# Reading a CsgB binding site through one nanobody's replacements

The hard part of this site is that it offers a binder two things at once. Much of it is β-strand surface lined with small or greasy side chains (I34, I35, A38, A58), with few pockets to fill. Set among these are polar and charged groups, including Q37, E60, Y78 and D80, which lose their contact with water when a binder covers them and need something in return. A binder has to suit both.

The target is CsgB, the curli minor subunit from *Escherichia coli*, which nucleates the assembly of curli fibers on the cell surface. The binder is a nanobody. Every structure and outcome here was computed, not measured, so real binding could differ from what the models predict. Residues are numbered sequentially along each chain, not by an antibody scheme.

Target, CsgB: ADRNRSHWSTSKTPSYTKSVSWQHHQSSFNQAAIIGQAGTNNSAQLRQGGSKLLAVVAQEGSSNRAKIDQTGDYNLAYIDQAGSANDASISQGAYGNTAMIIQKDSGNKANITQYGTQKTAIVVQRQSQMAIRVTQR

Starting nanobody: QVQLVESGGGLVQVGGSLRLSCVVSGSISEDHVIGWYRQAPGKRREMVADILTFEGTPYAGSVKGRFTISRDNAKKTSYLQMNNVKPEDTGVYYCRLIFGSIYWGQGTQVTVSS

The two are predicted to dock like this:
């Protein structure tokens, strides 16, 4: 039985703001970008400048656009688009931030910007043509 | 060539426990995300839990505290431990893999009876 940090799978609390349990080996893991795209003309643009950064993009459908820009440390960005022409953007800095954008249907737009530390923002758009901008300082 | 096979579904009494497994066949690296989704009759498929790495696992609010997701990379398997099950947990459970593309399993039925 292993203890791999990037491979572990338990429910996790804000303890990831501690450097202990998950740096391990791993933390071999300074930056991870995991992208899955199914369908046509989906695009994902990711930039990671810092440590212990995780960016995940799932795009299923057509013409979905995702952009993740991460700096700082211990930031998690997750974009899940299932539909068409959805536009999601996450920008994170500082330390310990979590941003999730989940878009279903069509033409939704969401932008999360996190300047502060240990902020959490979750946007769920399950209708069409919804727009939201979330800024946390 | 990548395929996902769920197993472990079946009939379970209210308050009981059940463990679902999702085995990934084919060639994958350790840099992947596996999550569990469910679909109740007449409803849209909804997220139950995603393994995002060491940083955390988002769970649907209705299952938080009762379900635990885990994975064993050596066996290329994800597990969903379902405890204290309720009638609303009835549905078809699917695993989803994010690894270059998006892959879905065929699903395994869970039925909670009183």

In the starting model, the binder's CDR3 ran along the target's I35–Q37 stretch. The backbone of G100 hydrogen-bonded with the backbone of I35 and Q37, and the S101 side chain bonded to the backbone of Q37. R96 formed a salt bridge with the target's D80 and a hydrogen bond with its Y78, while I102 lay against G36, A58, Q59 and E60. From CDR2, D50 and L52 met Y78, F54 met F29, and P58 met M100.

Each trial below was compared with the parent, meaning the best design up to that point. It is worth guessing each result from the replacements before reading on.

## The CDR2 tip and the middle of CDR3

Trial 1 was I51→L/F54→L. Predicted affinity was essentially unchanged, and the parent stayed. I51 had no lasting contact with the target, and neither did L51. F54 had rested on the target's F29, and L54 lost that contact, while a shift in the pose brought the binder's D50 near D80, a like charge. Both changes look unfavorable, so the contacts do not explain the flat result.

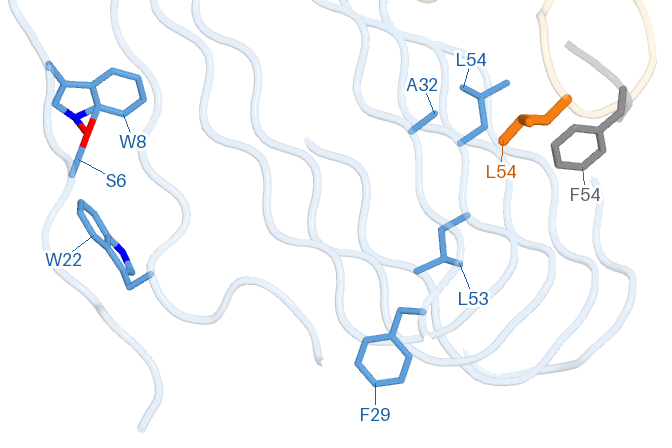
Close-up of F54→L, with the old side chain in gray, the new one in orange and target residues including W22, F29 and L54 in blue. These views use one predicted model apiece and draw its polar contacts as dashes; the text follows the consensus of the predictions, so the two can differ.

Trial 2 was E55→G/S101→R. It was predicted to bind much more weakly, and the parent stayed. E55 had made only slight contact with the target's L54 and L76, whereas the S101 side chain had held the backbone of Q37. The variant's pose was too uncertain to read new contacts from. Arginine is far larger than serine, so it may not have fitted where S101 sat, but this pair alone cannot separate the two replacements.

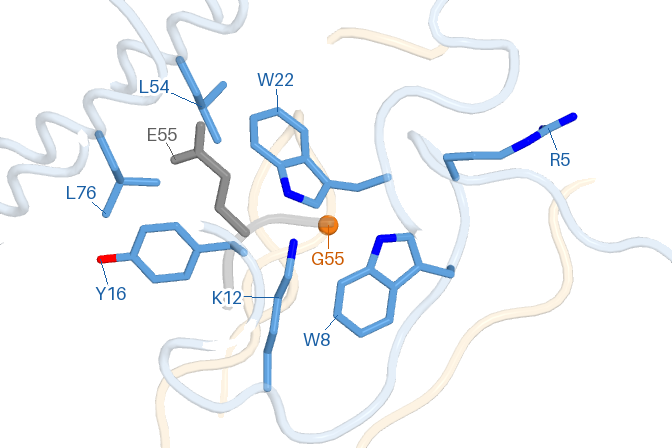
Close-up of E55→G, the variant laid onto the earlier design's pose, with target residues including W22, L54 and L76.

Trial 3 was H32→N/E55→G/I102→V. The complex was predicted to be about as stable as before, so the parent was kept. N32 kept the slight touch on the target's I34, and G55 still brushed L54 and L76. V102, one carbon smaller than isoleucine, stayed on G36 and E60 but let go of A58 and Q59, while the binder's W104 gained contact with E60. Since E55→G did no evident harm here, S101→R becomes the likelier problem in trial 2.

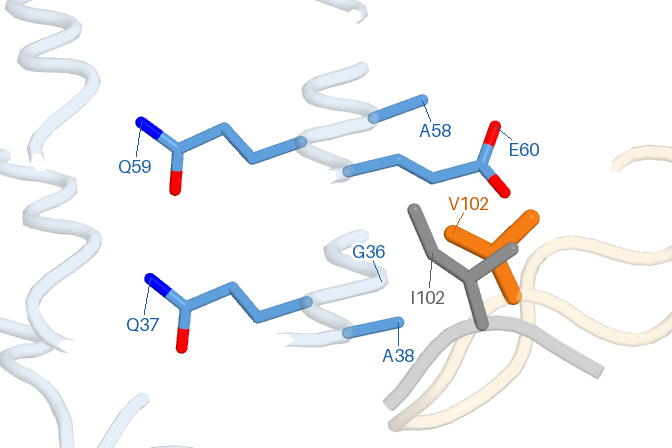
Close-up of I102→V, with the target's G36, Q37, A38, A58, Q59 and E60.

Trial 4 was V33→I/E55→R/S101→Y. These replacements were expected to hurt binding badly, and the parent stayed. V33 had sat against the target's I34 and V56, and S101 had bonded to the backbone of Q37. No reliable pose emerged, so the fate of those contacts is unknown. Tyrosine is much bulkier than serine, which may have mattered at 101, but the blame cannot be divided among the three.

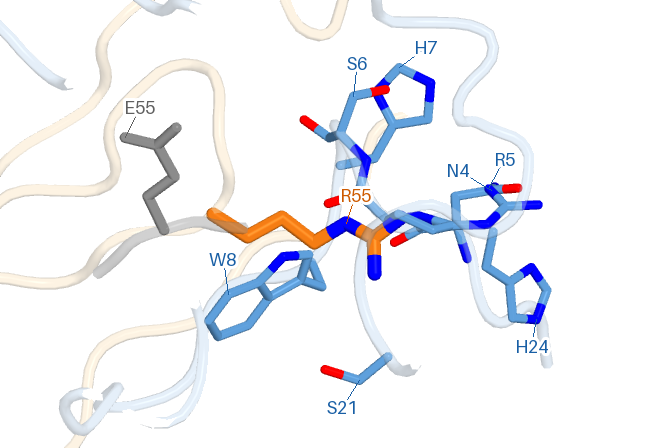
Close-up of E55→R, the variant laid onto the earlier design's pose, with target residues including R5, H7, W8 and H24.

## CDR3 along the target strand

Trial 5 was G100→N/I102→L. Predicted affinity dropped sharply, and the parent stayed. N100 kept only a faint touch on the target's I35 and G36, without the backbone hydrogen bonds G100 had made to I35 and Q37. L102 held on to G36, A58 and E60, and exchanged Q59 for A38. Elsewhere V33 came away from I34, D50 from the side of Y78, and I98 from I35. A side chain where glycine had none may have crowded this close approach.

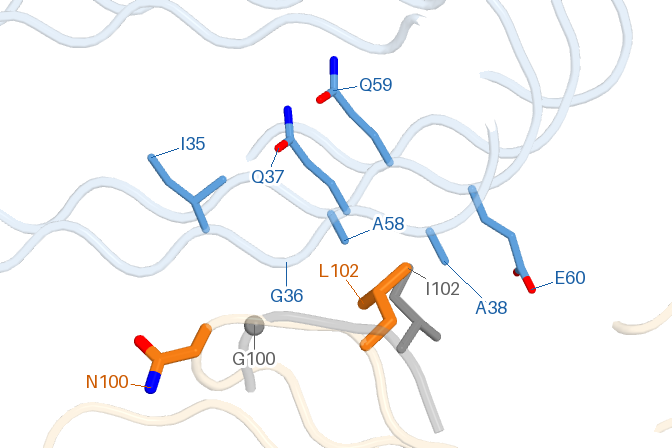
Close-up of I102→L and G100→N, with target residues including I35, G36, Q37, A58 and E60.

Trial 6 was G56→E/I102→V. The prediction barely moved, and the parent stayed. G56 had no lasting contact, while E56 reached the target's L76. V102 kept G36, A58 and E60 but lost Q59. W104 gained contact with E60, and D50 no longer lay against Y78. A charged side chain gains little from a greasy leucine, which may be why the new contact brought no benefit.

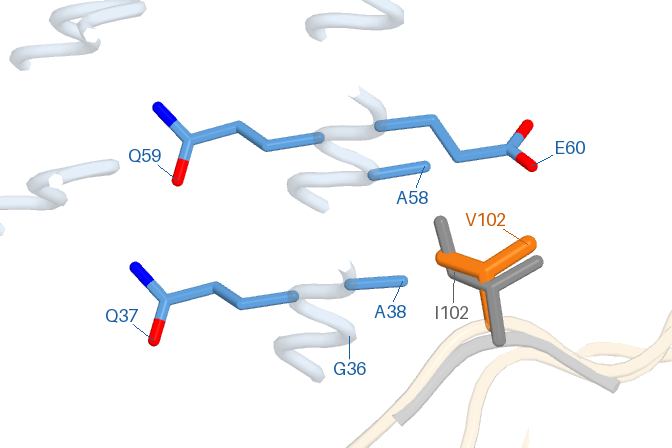
Close-up of I102→V in the trial with G56→E, with the target's G36, Q37, A38, A58, Q59 and E60.

Trial 7 was R96→D/I102→Y. It was predicted to destabilize the complex severely, and the parent stayed. R96 had paired with the target's D80 and bonded to Y78, and I102 had covered G36, A58, Q59 and E60. The new pose could not be trusted. Aspartate would put a negative charge where a positive one had answered D80, a probable cause, though I102→Y may have contributed.

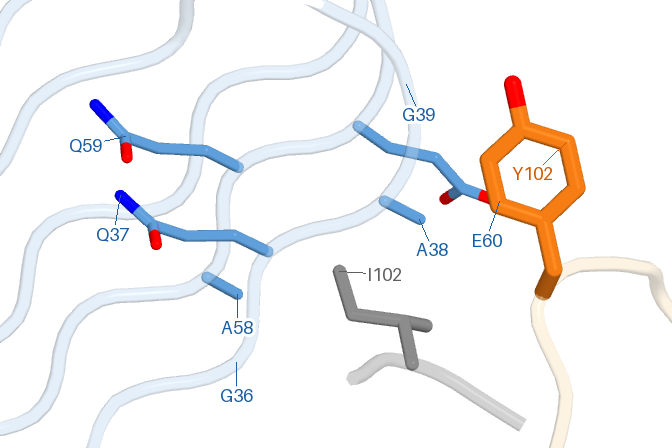
Close-up of I102→Y, the variant laid onto the earlier design's pose, with target residues including G36, Q37, A58 and E60.

Trial 8 was E30→Q/T53→I/R96→L. Binding was again predicted to be far weaker, and the parent stayed. E30 had no steady contact to lose, and T53 had only grazed the target's L54. R96 had much more at stake, and leucine can form neither a salt bridge with D80 nor a side-chain hydrogen bond with Y78. That makes R96→L the likeliest cause, although the model settled on no dependable pose.

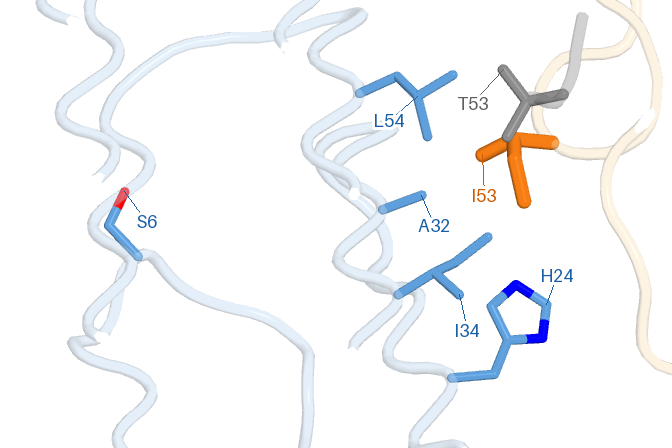
Close-up of T53→I, with the target's S6, H24, A32, I34 and L54.

Trial 9 was E30→S/I98→L. Predicted affinity held level, and the parent stayed. S30, like E30, made no steady contact. I98 had sat on the target's I35 and A58; L98 kept A58 and took up G36 in place of I35, while I102 gained Q37 and A38. Leucine and isoleucine are similar in size and greasiness, which fits the small effect.

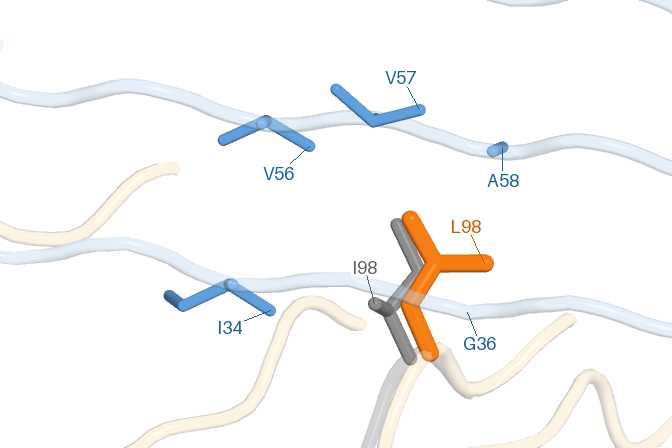
Close-up of I98→L, the old binder laid onto the new pose, with the target's I34, G36, V56, V57 and A58.

## CDR2 position 56 and the core contacts

Trial 10 was G56→I/I102→V. It was predicted to bind more tightly, by a plain margin, and became the new parent. I56 gained contact with the target's W22, where G56 had touched nothing steadily. V102 kept G36, A58 and E60 without Q59, and D50 lost its packing against Y78. Trial 6 paired the same I102→V with glutamate at 56, so the comparison favors isoleucine there, plausibly because a greasy side chain suits tryptophan.

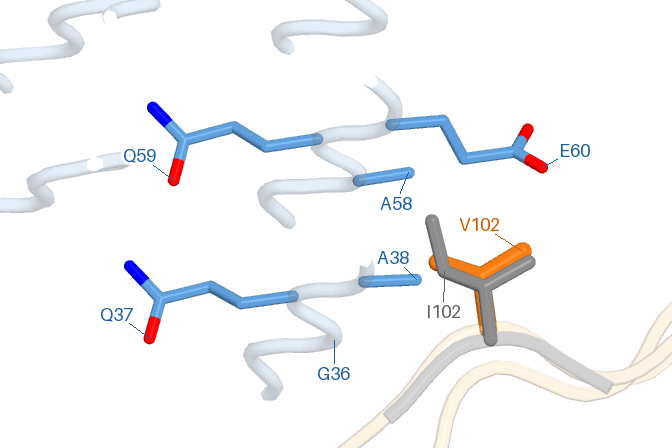
Close-up of I102→V in the trial with G56→I, with the target's G36, Q37, A38, A58, Q59 and E60.

Trial 11, made on that parent, was R96→T/V102→I. The complex was predicted to be much less stable, and the parent stayed. Threonine has no charge to pair with the target's D80. Isoleucine at 102 had served in the starting design, so R96→T is the likelier cause, though no trustworthy pose confirmed it.

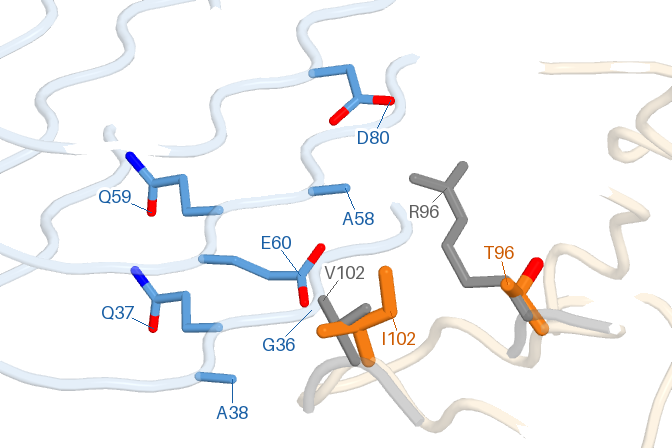
Close-up of V102→I and R96→T, the variant laid onto the earlier design's pose, with target residues including G36, A58, E60 and D80.

Trial 12 was D31→E/G100→R/S101→D. The replacements were expected to hurt severely, and the parent stayed. D31 had only skimmed the target's I34, but G100 and S101 supplied the hydrogen bonds to I35 and Q37. Large, charged arginine in place of glycine may have disrupted that close contact. The pose was unreliable, and the three effects cannot be separated.

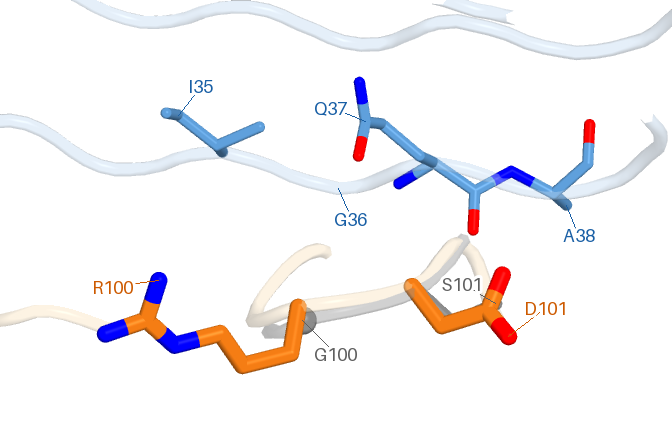
Close-up of G100→R and S101→D, the variant laid onto the earlier design's pose, with the target's I35, G36, Q37 and A38.

Trial 13 was T57→H/P58→Y/V102→E. Predicted affinity fell steeply, and the parent stayed. In this parent neither T57 nor P58 had a steady contact, while V102 lay on the target's G36, A58 and E60. Glutamate would bring a second negative charge close to E60, a likely source of trouble, but the pose was unclear and the other two replacements cannot be excluded.

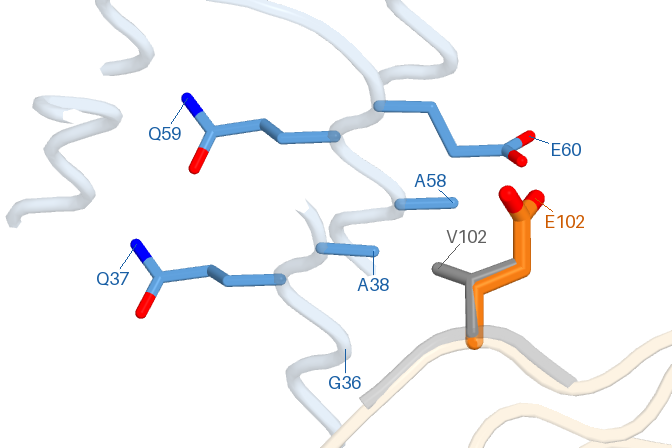
Close-up of V102→E, the variant laid onto the earlier design's pose, with the target's G36, Q37, A38, A58, Q59 and E60.

Trial 14 was T53→L/G100→M. It was predicted to bind far more weakly, and the parent stayed. T53 now rested on the target's I34 and L54, and G100 still made its backbone bonds to I35 and Q37. Methionine's bulk at 100 may have interfered with those bonds, but without a firm pose T53→L remains a possible contributor.

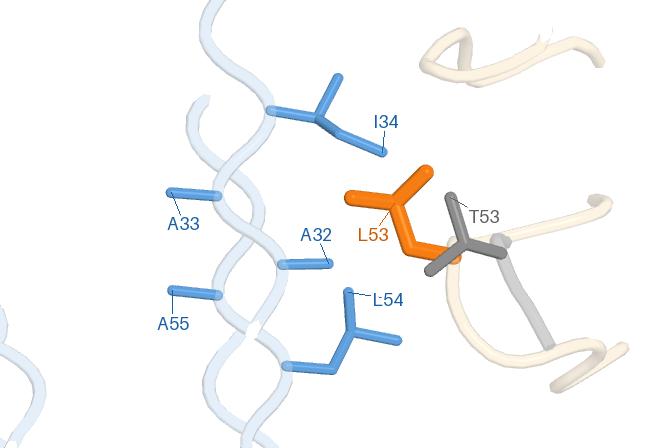
Close-up of T53→L, the variant laid onto the earlier design's pose, with the target's A32, A33, I34, L54 and A55.

## CDR1 and the far side of CDR2

Trial 15 was S29→L/D31→N/P58→L. The complex was predicted to be plainly more stable, and this design became the new parent. L58 reached the target's Y78 and M100, where P58 had held nothing steadily. L29 made no lasting contact, N31 kept the slight touch on I34, and F54 let go of L54. Leucine's greasy side chain suits Y78 and M100, so L58 is the most visible gain, but the three replacements were never tested apart.

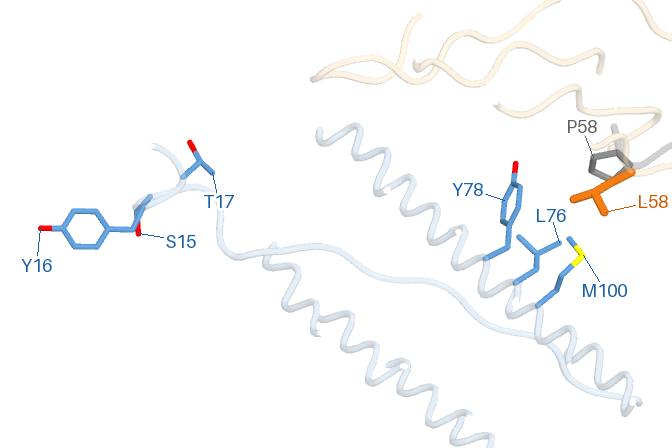
Close-up of P58→L, with target residues including Y16, L76, Y78 and M100.

Trial 16 was H32→Y/V102→F. Predicted affinity decreased greatly, and the parent stayed. F102 touched more of the target than V102 had, adding Q37, A38 and Q59 to G36, A58 and E60. Meanwhile S101 lost its hydrogen bond to the backbone of Q37, T53 left L54, and Y32 lost the light contact with I34. Phenylalanine's size may have pushed neighboring contacts out of place, though H32→Y could share the blame.

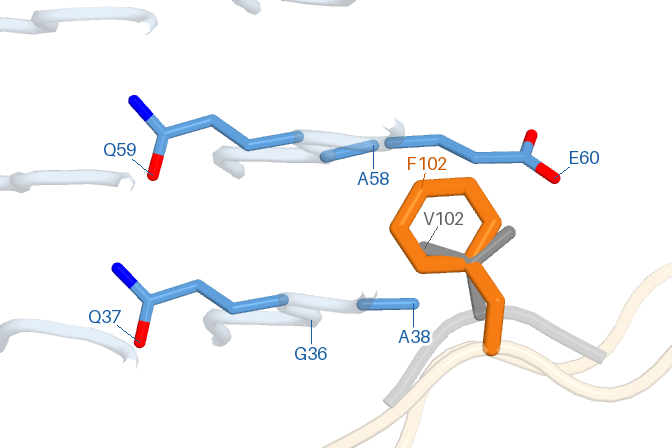
Close-up of V102→F, with the target's G36, Q37, A38, A58, Q59 and E60.

## The final complex

The best design overall was the one from trial 15, carrying S29→L, D31→N, G56→I, P58→L and I102→V. It was predicted to bind far more tightly than the starting nanobody.

Final nanobody: QVQLVESGGGLVQVGGSLRLSCVVSGSILENHVIGWYRQAPGKRREMVADILTFEITLYAGSVKGRFTISRDNAKKTSYLQMNNVKPEDTGVYYCRLIFGSVYWGQGTQVTVSS

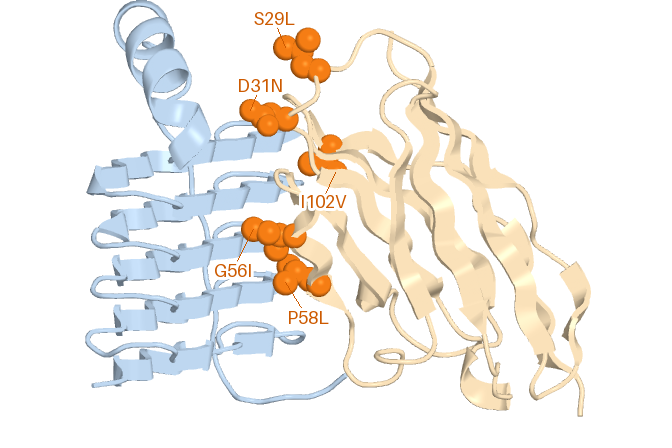
The whole final complex, with the target in pale blue, the binder in pale orange and the side chains that differ from the start as orange spheres.

The original CDR3 hydrogen bonds and salt bridge were all present in its model. L52 lay across L54, V56, L76 and Y78, and L58 covered Y78 and M100. In the framework, Y37 bonded to D80, and R44 formed a salt bridge with D105. I56 no longer showed a steady contact, so its benefit is not fully explained.

## What this target wants from a binder

The predictions favor a positive charge at binder position 96, facing D80 and Y78. Aspartate, leucine and threonine there all accompanied large losses, though never as lone replacements. They also favor glycine at 100 and a small serine at 101, which together hold the backbone of I35 and Q37. Every substitution at either position came in a trial that did much worse, again always in company.

Position 102 appears to want a mid-sized greasy side chain. Valine was tolerated repeatedly and isoleucine served the starting design, while leucine, tyrosine, phenylalanine and glutamate all appeared in losing combinations. Position 98 accepted either isoleucine or leucine against A58 and its neighbors.

In CDR2, isoleucine was favored over glutamate at 56, and leucine at 58 looks promising against Y78 and M100, with its share of the credit unproven. V33, D50 and L52 also contact the target, but D50 and L52 were never varied, and V33 only within a losing group. What the predictions advise against is adding negative charge near D80 or E60, and putting bulk where CDR3 runs close to the I35–Q37 strand.